# Editing a nanobody against a helical face of a Methanococcus maripaludis protein

The surface covered by this nanobody is helical, with a nonpolar patch set among small polar and charged side chains. It belongs to a putative nucleotide-binding protein (sugar kinase/HSP70/actin superfamily) from Methanococcus maripaludis, and the sequence used may be just one domain. All structures here were computed, and each effect reflects how a predicted interface was rated, with nothing measured.

Target sequence: MGALSEYLELKNESYLISEEVSRVLKDRKRTNSEKREIVEKLQKKLRSKKQKIKILHDRVVEYYVFPGTLIILAYLAFQFSEYITETLIEILMKFI

Starting nanobody (VHH, 112 residues): EVQLVESGGGLVQAGGSLRLSCVASGITDDFTMMAWYRQPPGNERDWVATIFGTKTDYADSVKGRFTVSRDNAKNTLYLQMNSLEPEDTATYYCWDIIDDIWGQGTLVTVSS

Predicted complex (target, then binder):
């Protein structure tokens, strides 16, 4: 379960960086040039984490969602197979 | 290739209200940081508000009068502007901070 833990950690780190961006944008002491320089560095960090978060999200879907749907489909196929078997037995019982 | 489209601008009298919308025209993830900026005629763009998740932050000049909100189902960011003053006259922009994408802007004119 390393992928889920890493996903949650990256989201928390992204939240903290986003708070710093908001603080910089609100700062009245800095010039627009100083703000732009700081924000550009923070934007690069956020984009990198956003890309990793997307990759991990896709892996979480693949690891949990696809096997889960396969299990559900196998269960339904088993139930359908039992239904067909019961129907065939009923038909055969009519000929005995 | 998210695109942002602002709407809802127009002419309103002082003391009135407007609600601006910013619609993302592509697939966006749930983890976005958005802001509203405004550019008064002949001036530089000024920060208005920021939203990330449920957390919001406002410039002192609009605090208590403007409210930012988000409808994730519609990929739409709203700016509710109440108690409008002539000084609020500007072109309003939404900004996707992480991807550095700006909308085209919507003009708000507040007459006295």
């Amino acid at each position: 379960m390393g992928a889920l833990s890493e996903y949650l950690e990256l989201k928390n780190e992204s939240y903290l960086i986003s708070e710093e961006v908001s603080r910089v944008l609100k700062d009245r002491k800095r010039t627009n040039s100083e703000k732009r320089e700081i924000v550009e560095k923070l934007q690069k960090k956020l984009r990198s984490k956003k890309q990793k978060i997307k990759i991990l999200h896709d892996r979480v879907v693949e690891y949990y969602v696809f096997p889960g749907t396969l299990i559900i489909l196998a269960y339904l196929a088993f139930q359908f197979s039992e239904y067909i078997t019961e129907t065939l037995i009923e038909i055969l019982m009519k000929f005995i | 290739e998210v695109q942002l489209v602002e709407s809802g601008g127009g002419l309103v009298q002082a003391g009135g209200s407007l609600r601006l919308s910013c619609v993302a025209s592509g697939i966006t993830d749930d983890f976005t940081m958005m802001a509203w900026y405004r550019q008064p005629p002949g001036n530089e763009r000024d920060w208005v508000a920021t939203i990330f998740g449920t957390k919001t932050d406002y410039a002192d000049s609009v605090k208590g009068r403007f409210t930012v909100s988000r409808d994730n189902a519609k990929n739409t960011l709203y700016l509710q502007m109440n108690s409008l003053e002539p000084e609020d006259t500007a072109t309003y922009y939404c900004w996707d901070i992480i991807d550095d994408i700006w909308g085209q802007g919507t003009l708000v004119t507040v007459s006295s």

Numbering runs sequentially along each chain and follows no antibody scheme. In the starting model, the binder's M33, W47, F52 and W95 covered a target stretch that included Y15, S18, V21 and L25. The binder's I97 and I98 lay along the target's Q43, L46 and R47, while its D57, D99 and D100 formed salt bridges with the target's K26, K50 and R36, respectively.

Each step was made on, and compared with, the best design up to that point, called the parent sequence. Edited positions always belong to the binder.

## Step 1: T32S

T32S in CDR1 gave higher predicted affinity and was carried forward. Neither threonine nor serine had a steady contact with the target, although the binder's F52 gained one with the target's E19. Removing a methyl group may have let the loop settle differently, but the contacts do not establish a cause.

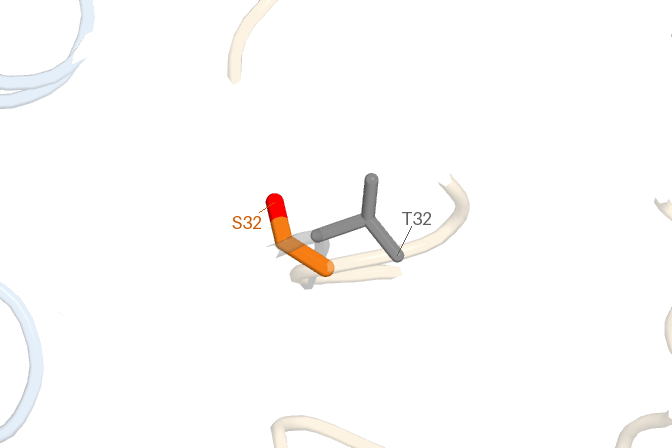
T32S is shown with the old side chain gray and the new one orange; target residues are blue in close-ups, but none is near enough to appear here. Dashes in these pictures mark polar contacts in a single prediction; some don't hold up in repeat predictions, and the text doesn't count them.

## Step 2: K55M and I98Y

With K55M in CDR2 and I98Y in CDR3, predicted binding was far weaker. The model could not place the variant reliably. In the parent sequence, K55 had rested against the target's Y15 and formed a salt bridge with E19, while I98 had nestled against L46 and R47, its backbone hydrogen-bonded to R47. Methionine cannot supply the charge, and tyrosine may be too bulky, so either edit could be responsible.

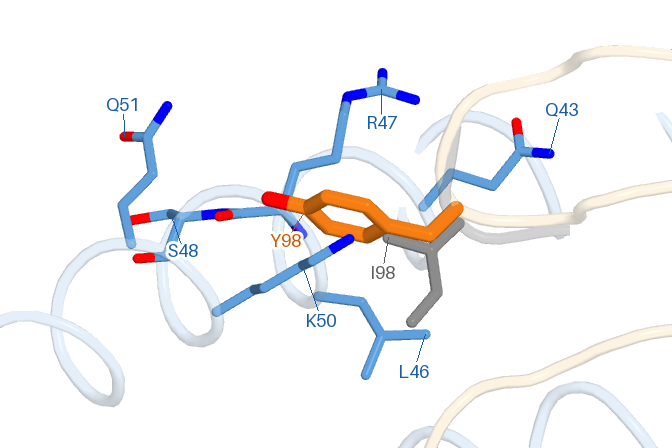
I98Y is laid onto the parent's pose beside the target's Q43, L46, R47 and K50.

## Step 3: T50K and D100Q

T50K in CDR2 together with D100Q in CDR3 was predicted to be very harmful. No dependable binding arrangement emerged. T50 had only grazed the target's S22 and L25, where a long, charged lysine might fit poorly. Glutamine also removed the charge with which D100 had paired with the target's R36. The two effects could not be separated.

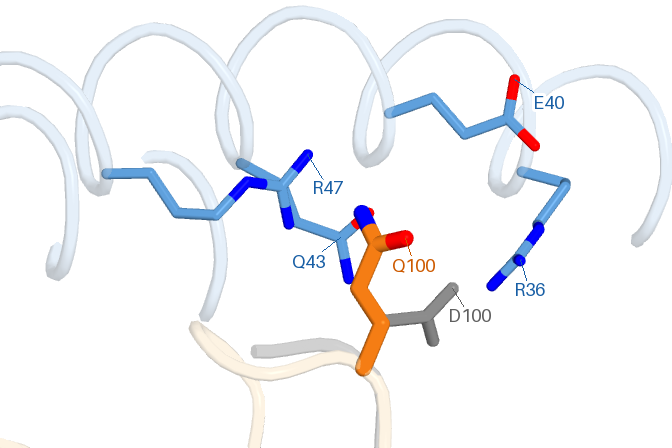
D100Q is laid onto the parent's pose near the target's R36, E40, Q43 and R47.

## Step 4: D29N and K55I

Predicted affinity was much lower after D29N in CDR1 and K55I. D29 had brushed the target's K50, whereas N29 had no steady partner. I55 kept contact with the target's Y15 and added S18, but could not form the salt bridge to E19. The binder's K63 also moved away from the like-charged target residue K26. Losing the salt bridge is a plausible cost, though D29N may have contributed.

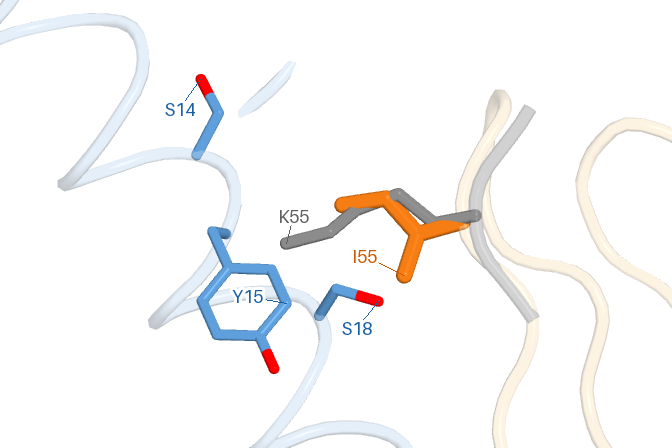
K55I is shown with the old binder laid onto the new pose, beside the target's S14, Y15 and S18.

## Step 5: T54S

T54S in CDR2 was predicted to be harmless, but it offered no gain and was not kept. Neither side chain engaged the target steadily, which fits an outward-facing position where a methyl group matters little.

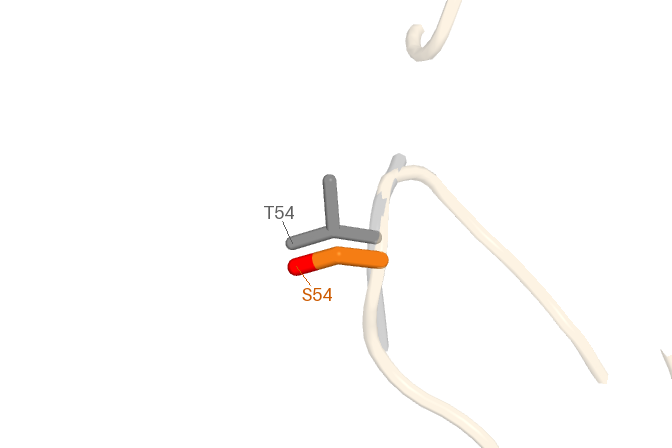
T54S is shown with no target residue close enough to draw.

## Step 6: D100N

D100N on its own made predicted binding much weaker. The salt bridge to the target's R36 gave way to simple contact with Q43. Elsewhere, the binder's F52 lost the target's E19, and its D57 lost a hydrogen bond to S22. Asparagine is nearly the size of aspartate, so the missing charge probably mattered, perhaps by helping to hold this pose.

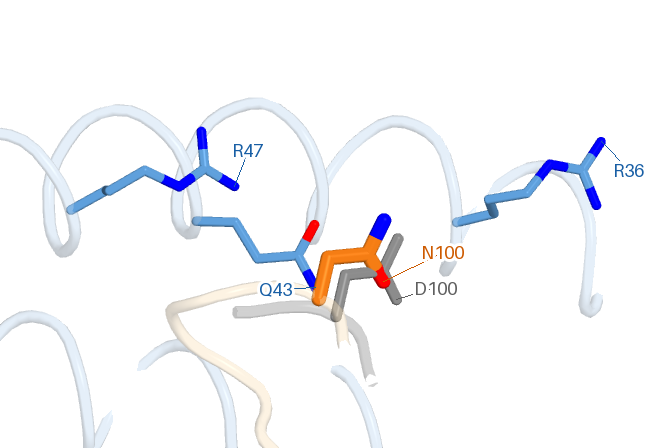
D100N is shown with the target's R36, Q43 and R47.

## Step 7: D99N

Predicted affinity was lower with D99N in CDR3. D99 had formed a salt bridge with the target's K50, while N99 merely skimmed R47. The binder's F31, F52 and I97 gained contacts with the target's I53, S14 and V21, respectively, but M33 lost S22 and F52 lost E19. The new contacts apparently did not make up for the missing charge pair.

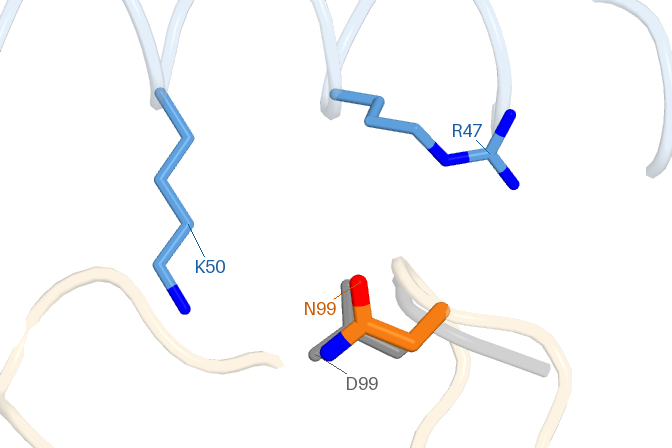
D99N is shown with the target's R47 and K50.

## Step 8: D99Q and D100Y

The pair D99Q and D100Y was predicted to be severely harmful. The variant had no trustworthy position on the target. Both acidic side chains were gone, and with them the means to form salt bridges to the target's K50 and R36. This agreed with the single edits at these positions, although the larger replacements may have added strain.

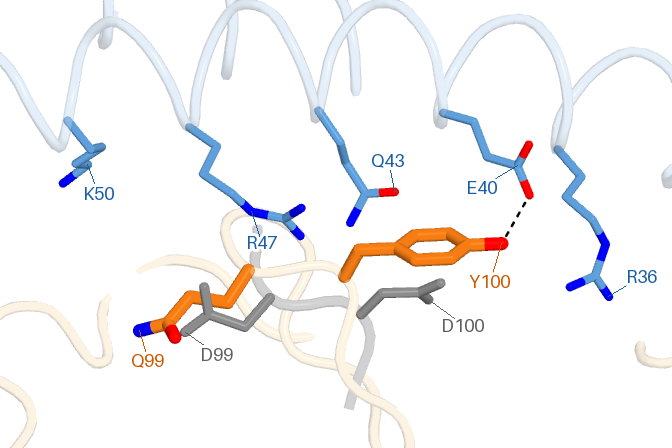
D99Q and D100Y are shown with the target's R36, E40, Q43, R47 and K50.

## Step 9: D100S

D100S also left predicted binding far weaker. The model did not settle on a convincing complex. Serine is small and unlikely to clash, but it cannot replace aspartate's charge opposite the target's R36. In this parent sequence, both single replacements therefore pointed to charge as the useful property at position 100.

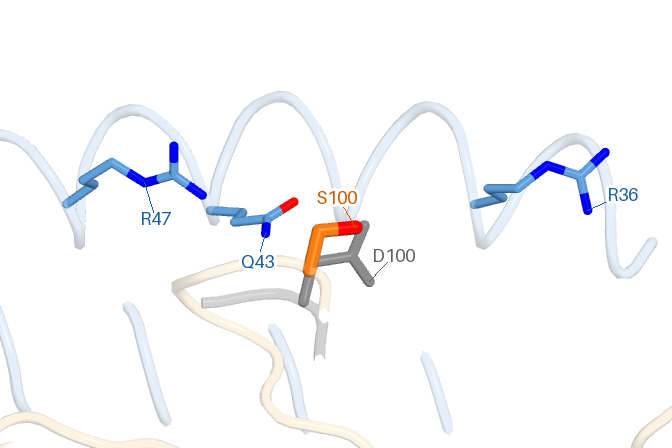
D100S is shown with the target's R36, Q43 and R47.

## Step 10: T50S

T50S lowered predicted affinity. Threonine had lightly touched the target's S22 and L25, and serine reached only S22. The interface also rearranged: the binder's F31 gained the target's Y7 and I53, and S32 hydrogen-bonded to K50, but the D99 salt bridge was lost, as were the contacts of M33 with S22 and F52 with E19. Threonine's methyl group may help to seat the binder despite its light contact.

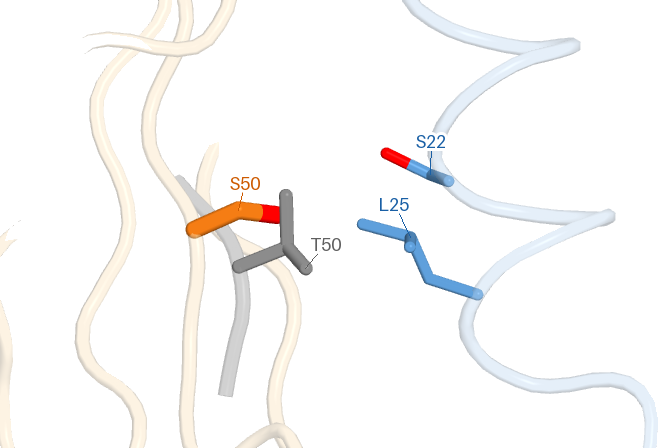
T50S is shown with the target's S22 and L25.

## Step 11: M33L and Y58L

Predicted binding was stronger with M33L in CDR1 and Y58L in CDR2, and both joined T32S in the parent sequence. L33 kept methionine's contacts with the target's S18 and V21 but gave up S22. L58, like the tyrosine, only grazed the target's K26. The binder's T50 now pressed against S22 and its I97 against V21, while D57 lost its salt bridge to K26.

The shorter, branched leucine at position 33 may have let its neighbors close in on the helix. Neither edit was tested alone, however, so the gain belongs to the pair.

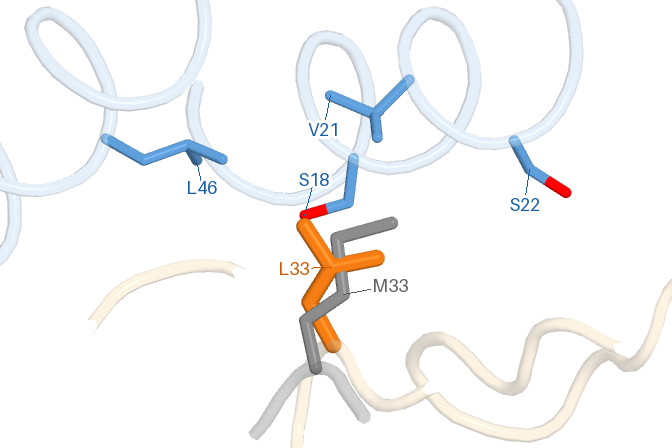
M33L is shown with the target's S18, V21, S22 and L46.

## Step 12: D100N

Made on the new parent sequence, D100N left predicted affinity about the same and was not adopted. D100 no longer paired with the target's R36 and only brushed Q43 and R47, while N100 brushed Q43. The contrast with step 6 suggests that this charge was valuable only while the pose gave it a partner.

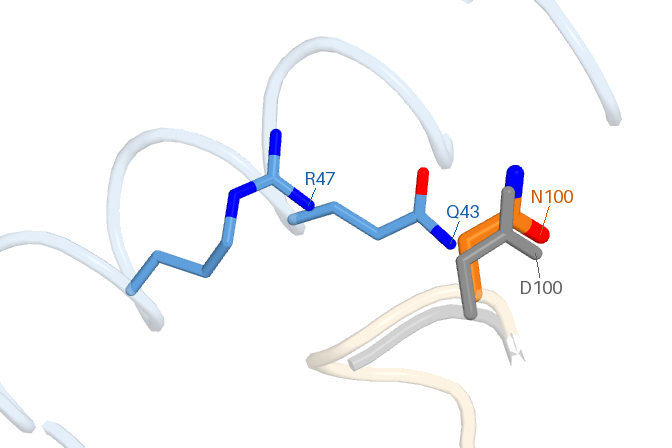
D100N is shown with the target's Q43 and R47.

## Step 13: L33R

L33R was predicted to be very harmful. Leucine's close fit against the target's S18 and V21 was replaced by hydrogen bonds to S14 and S18. The binder's W95 gained the target's V39, but F52 lost Y15. The hydrogen bonds probably could not repay the cost of placing a large charged group at a partly nonpolar site.

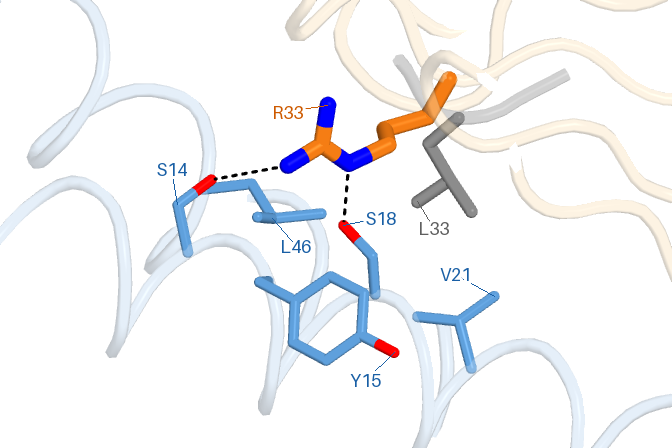
L33R is shown with the target's S14, Y15, S18, V21 and L46.

## Step 14: L33S

With L33S, predicted binding was weaker. Serine hydrogen-bonded to the target's S18 but no longer reached V21. As with arginine, a polar interaction seemed a poor exchange for covering the valine, although the small, neutral side chain cost less.

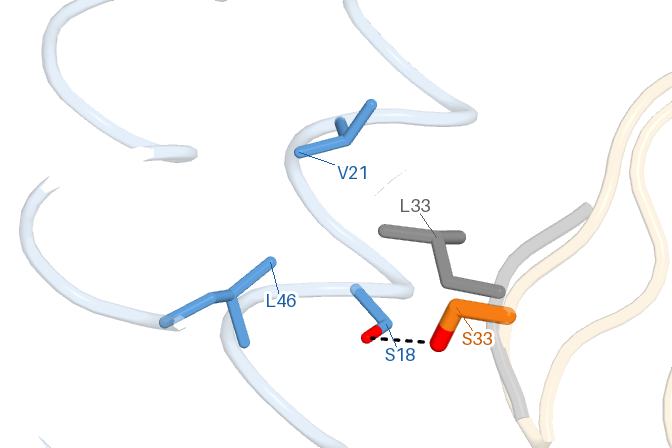
L33S is shown with the target's S18, V21 and L46.

## Step 15: L33F

Predicted affinity also fell with L33F. The ring kept the target's S18 and V21 and extended to L46, but the binder's T50, F52 and D57 all lost their interactions with the target's S22. The extra bulk may have propped CDR2 away from the helix, suggesting that position 33 needs a suitable size as well as nonpolar character.

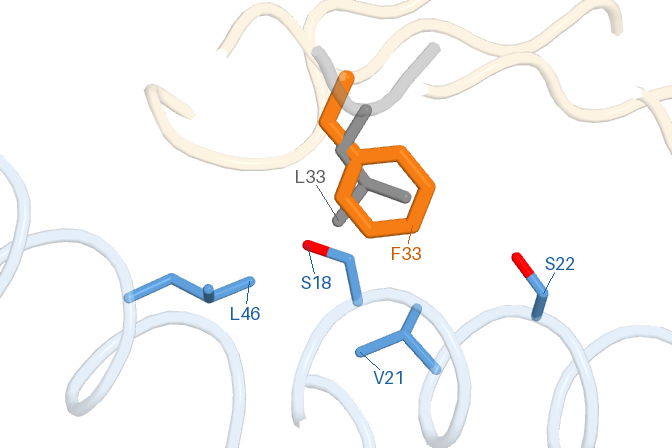
L33F is shown with the target's S18, V21, S22 and L46.

## Step 16: D29Y and L33K

Combining D29Y with L33K gave much weaker predicted binding. Position 29 had no steady target contact before or after. K33 left the target's V21 and only skimmed S14, S18 and L46. The binder's F52 picked up V21 but lost Y15 and E19, and T50 lost S22. The resemblance to L33R makes lysine the likelier cause, though it was not isolated.

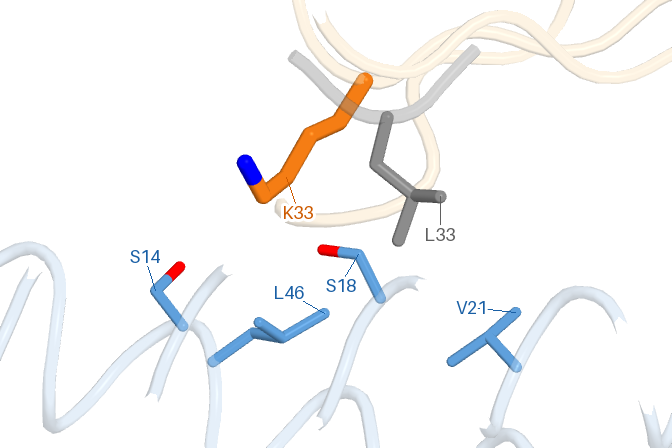
L33K is shown with the target's S14, S18, V21 and L46.

## Step 17: L33K and L58F

L33K paired with L58F brought far lower predicted affinity. K33 touched the target's S18 but not V21, and F58 lost leucine's faint contact with K26. The binder's D57 regained its K26 salt bridge and D100 met Q43, yet T50, W95 and I97 came away from the target's S22, L25 and V21, respectively. A charge at position 33 again coincided with disrupted packing, although L58F may share the blame.

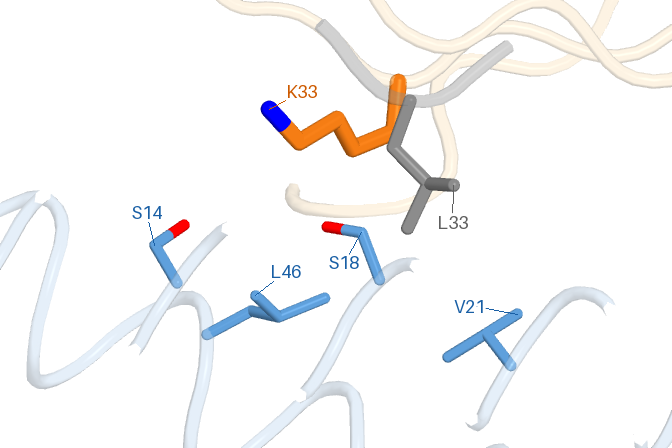
L33K is shown in this variant with the target's S14, S18, V21 and L46.

## Step 18: D29V and K55R

D29V with K55R was predicted to be harmful. Neither residue at position 29 held a steady target contact. K55 by now only brushed the target's Y15, whereas R55 lay against E19 and formed a salt bridge with it. The binder's I98 also gained the target's K50. These added contacts do not explain the decline, and the cost cannot be assigned to either edit.

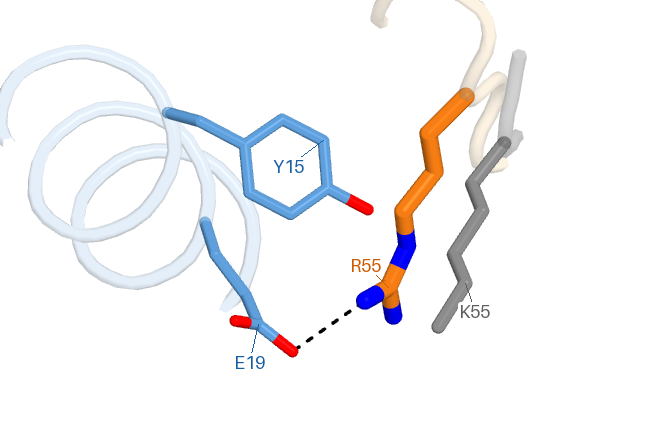
K55R is shown with the target's Y15 and E19.

## The resulting design

The best design was the one from step 11, carrying T32S, M33L and Y58L. Its predicted binding was far stronger than that of the starting nanobody, and its modelled interface was moderately confident.

Final sequence: EVQLVESGGGLVQAGGSLRLSCVASGITDDFSLMAWYRQPPGNERDWVATIFGTKTDLADSVKGRFTVSRDNAKNTLYLQMNSLEPEDTATYYCWDIIDDIWGQGTLVTVSS

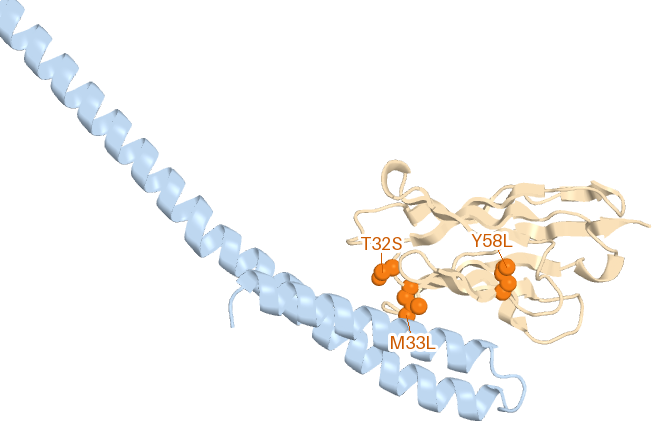
The whole final complex is shown with the target pale blue, the binder pale orange and the side chains that differ from the start as orange spheres.

## What this target wants from a binder

The predictions favored close, largely nonpolar packing along the target's Y15 to L25. The clearest preference was at binder position 33, for a medium-sized aliphatic residue such as leucine against S18 and V21. Threonine was preferred to serine at position 50, beside the target's S22. Around these, the binder's F52 covered Y15, S18, E19 and S22, its W47 and W95 covered L25, and its D57 hydrogen-bonded to S22. Those four positions were never edited, so their roles rest on modelled contacts alone.

In CDR3, I97 and I98 supplied nonpolar contacts and backbone hydrogen bonds to the target's Q43 and R47. The predictions favored an acidic residue at position 99, facing the target's K50, but needed one at position 100 only while it paired with R36. Keeping K55 is the cautious choice, since every variant that replaced it fared worse, though always alongside another edit.

The predictions argued against charged, very small or aromatic side chains at position 33, and against removing a charge that is engaged in a CDR3 salt bridge. They also gave little reason to chase an extra hydrogen bond or contact when it loosens the packing around the target's V21, S22 and L25.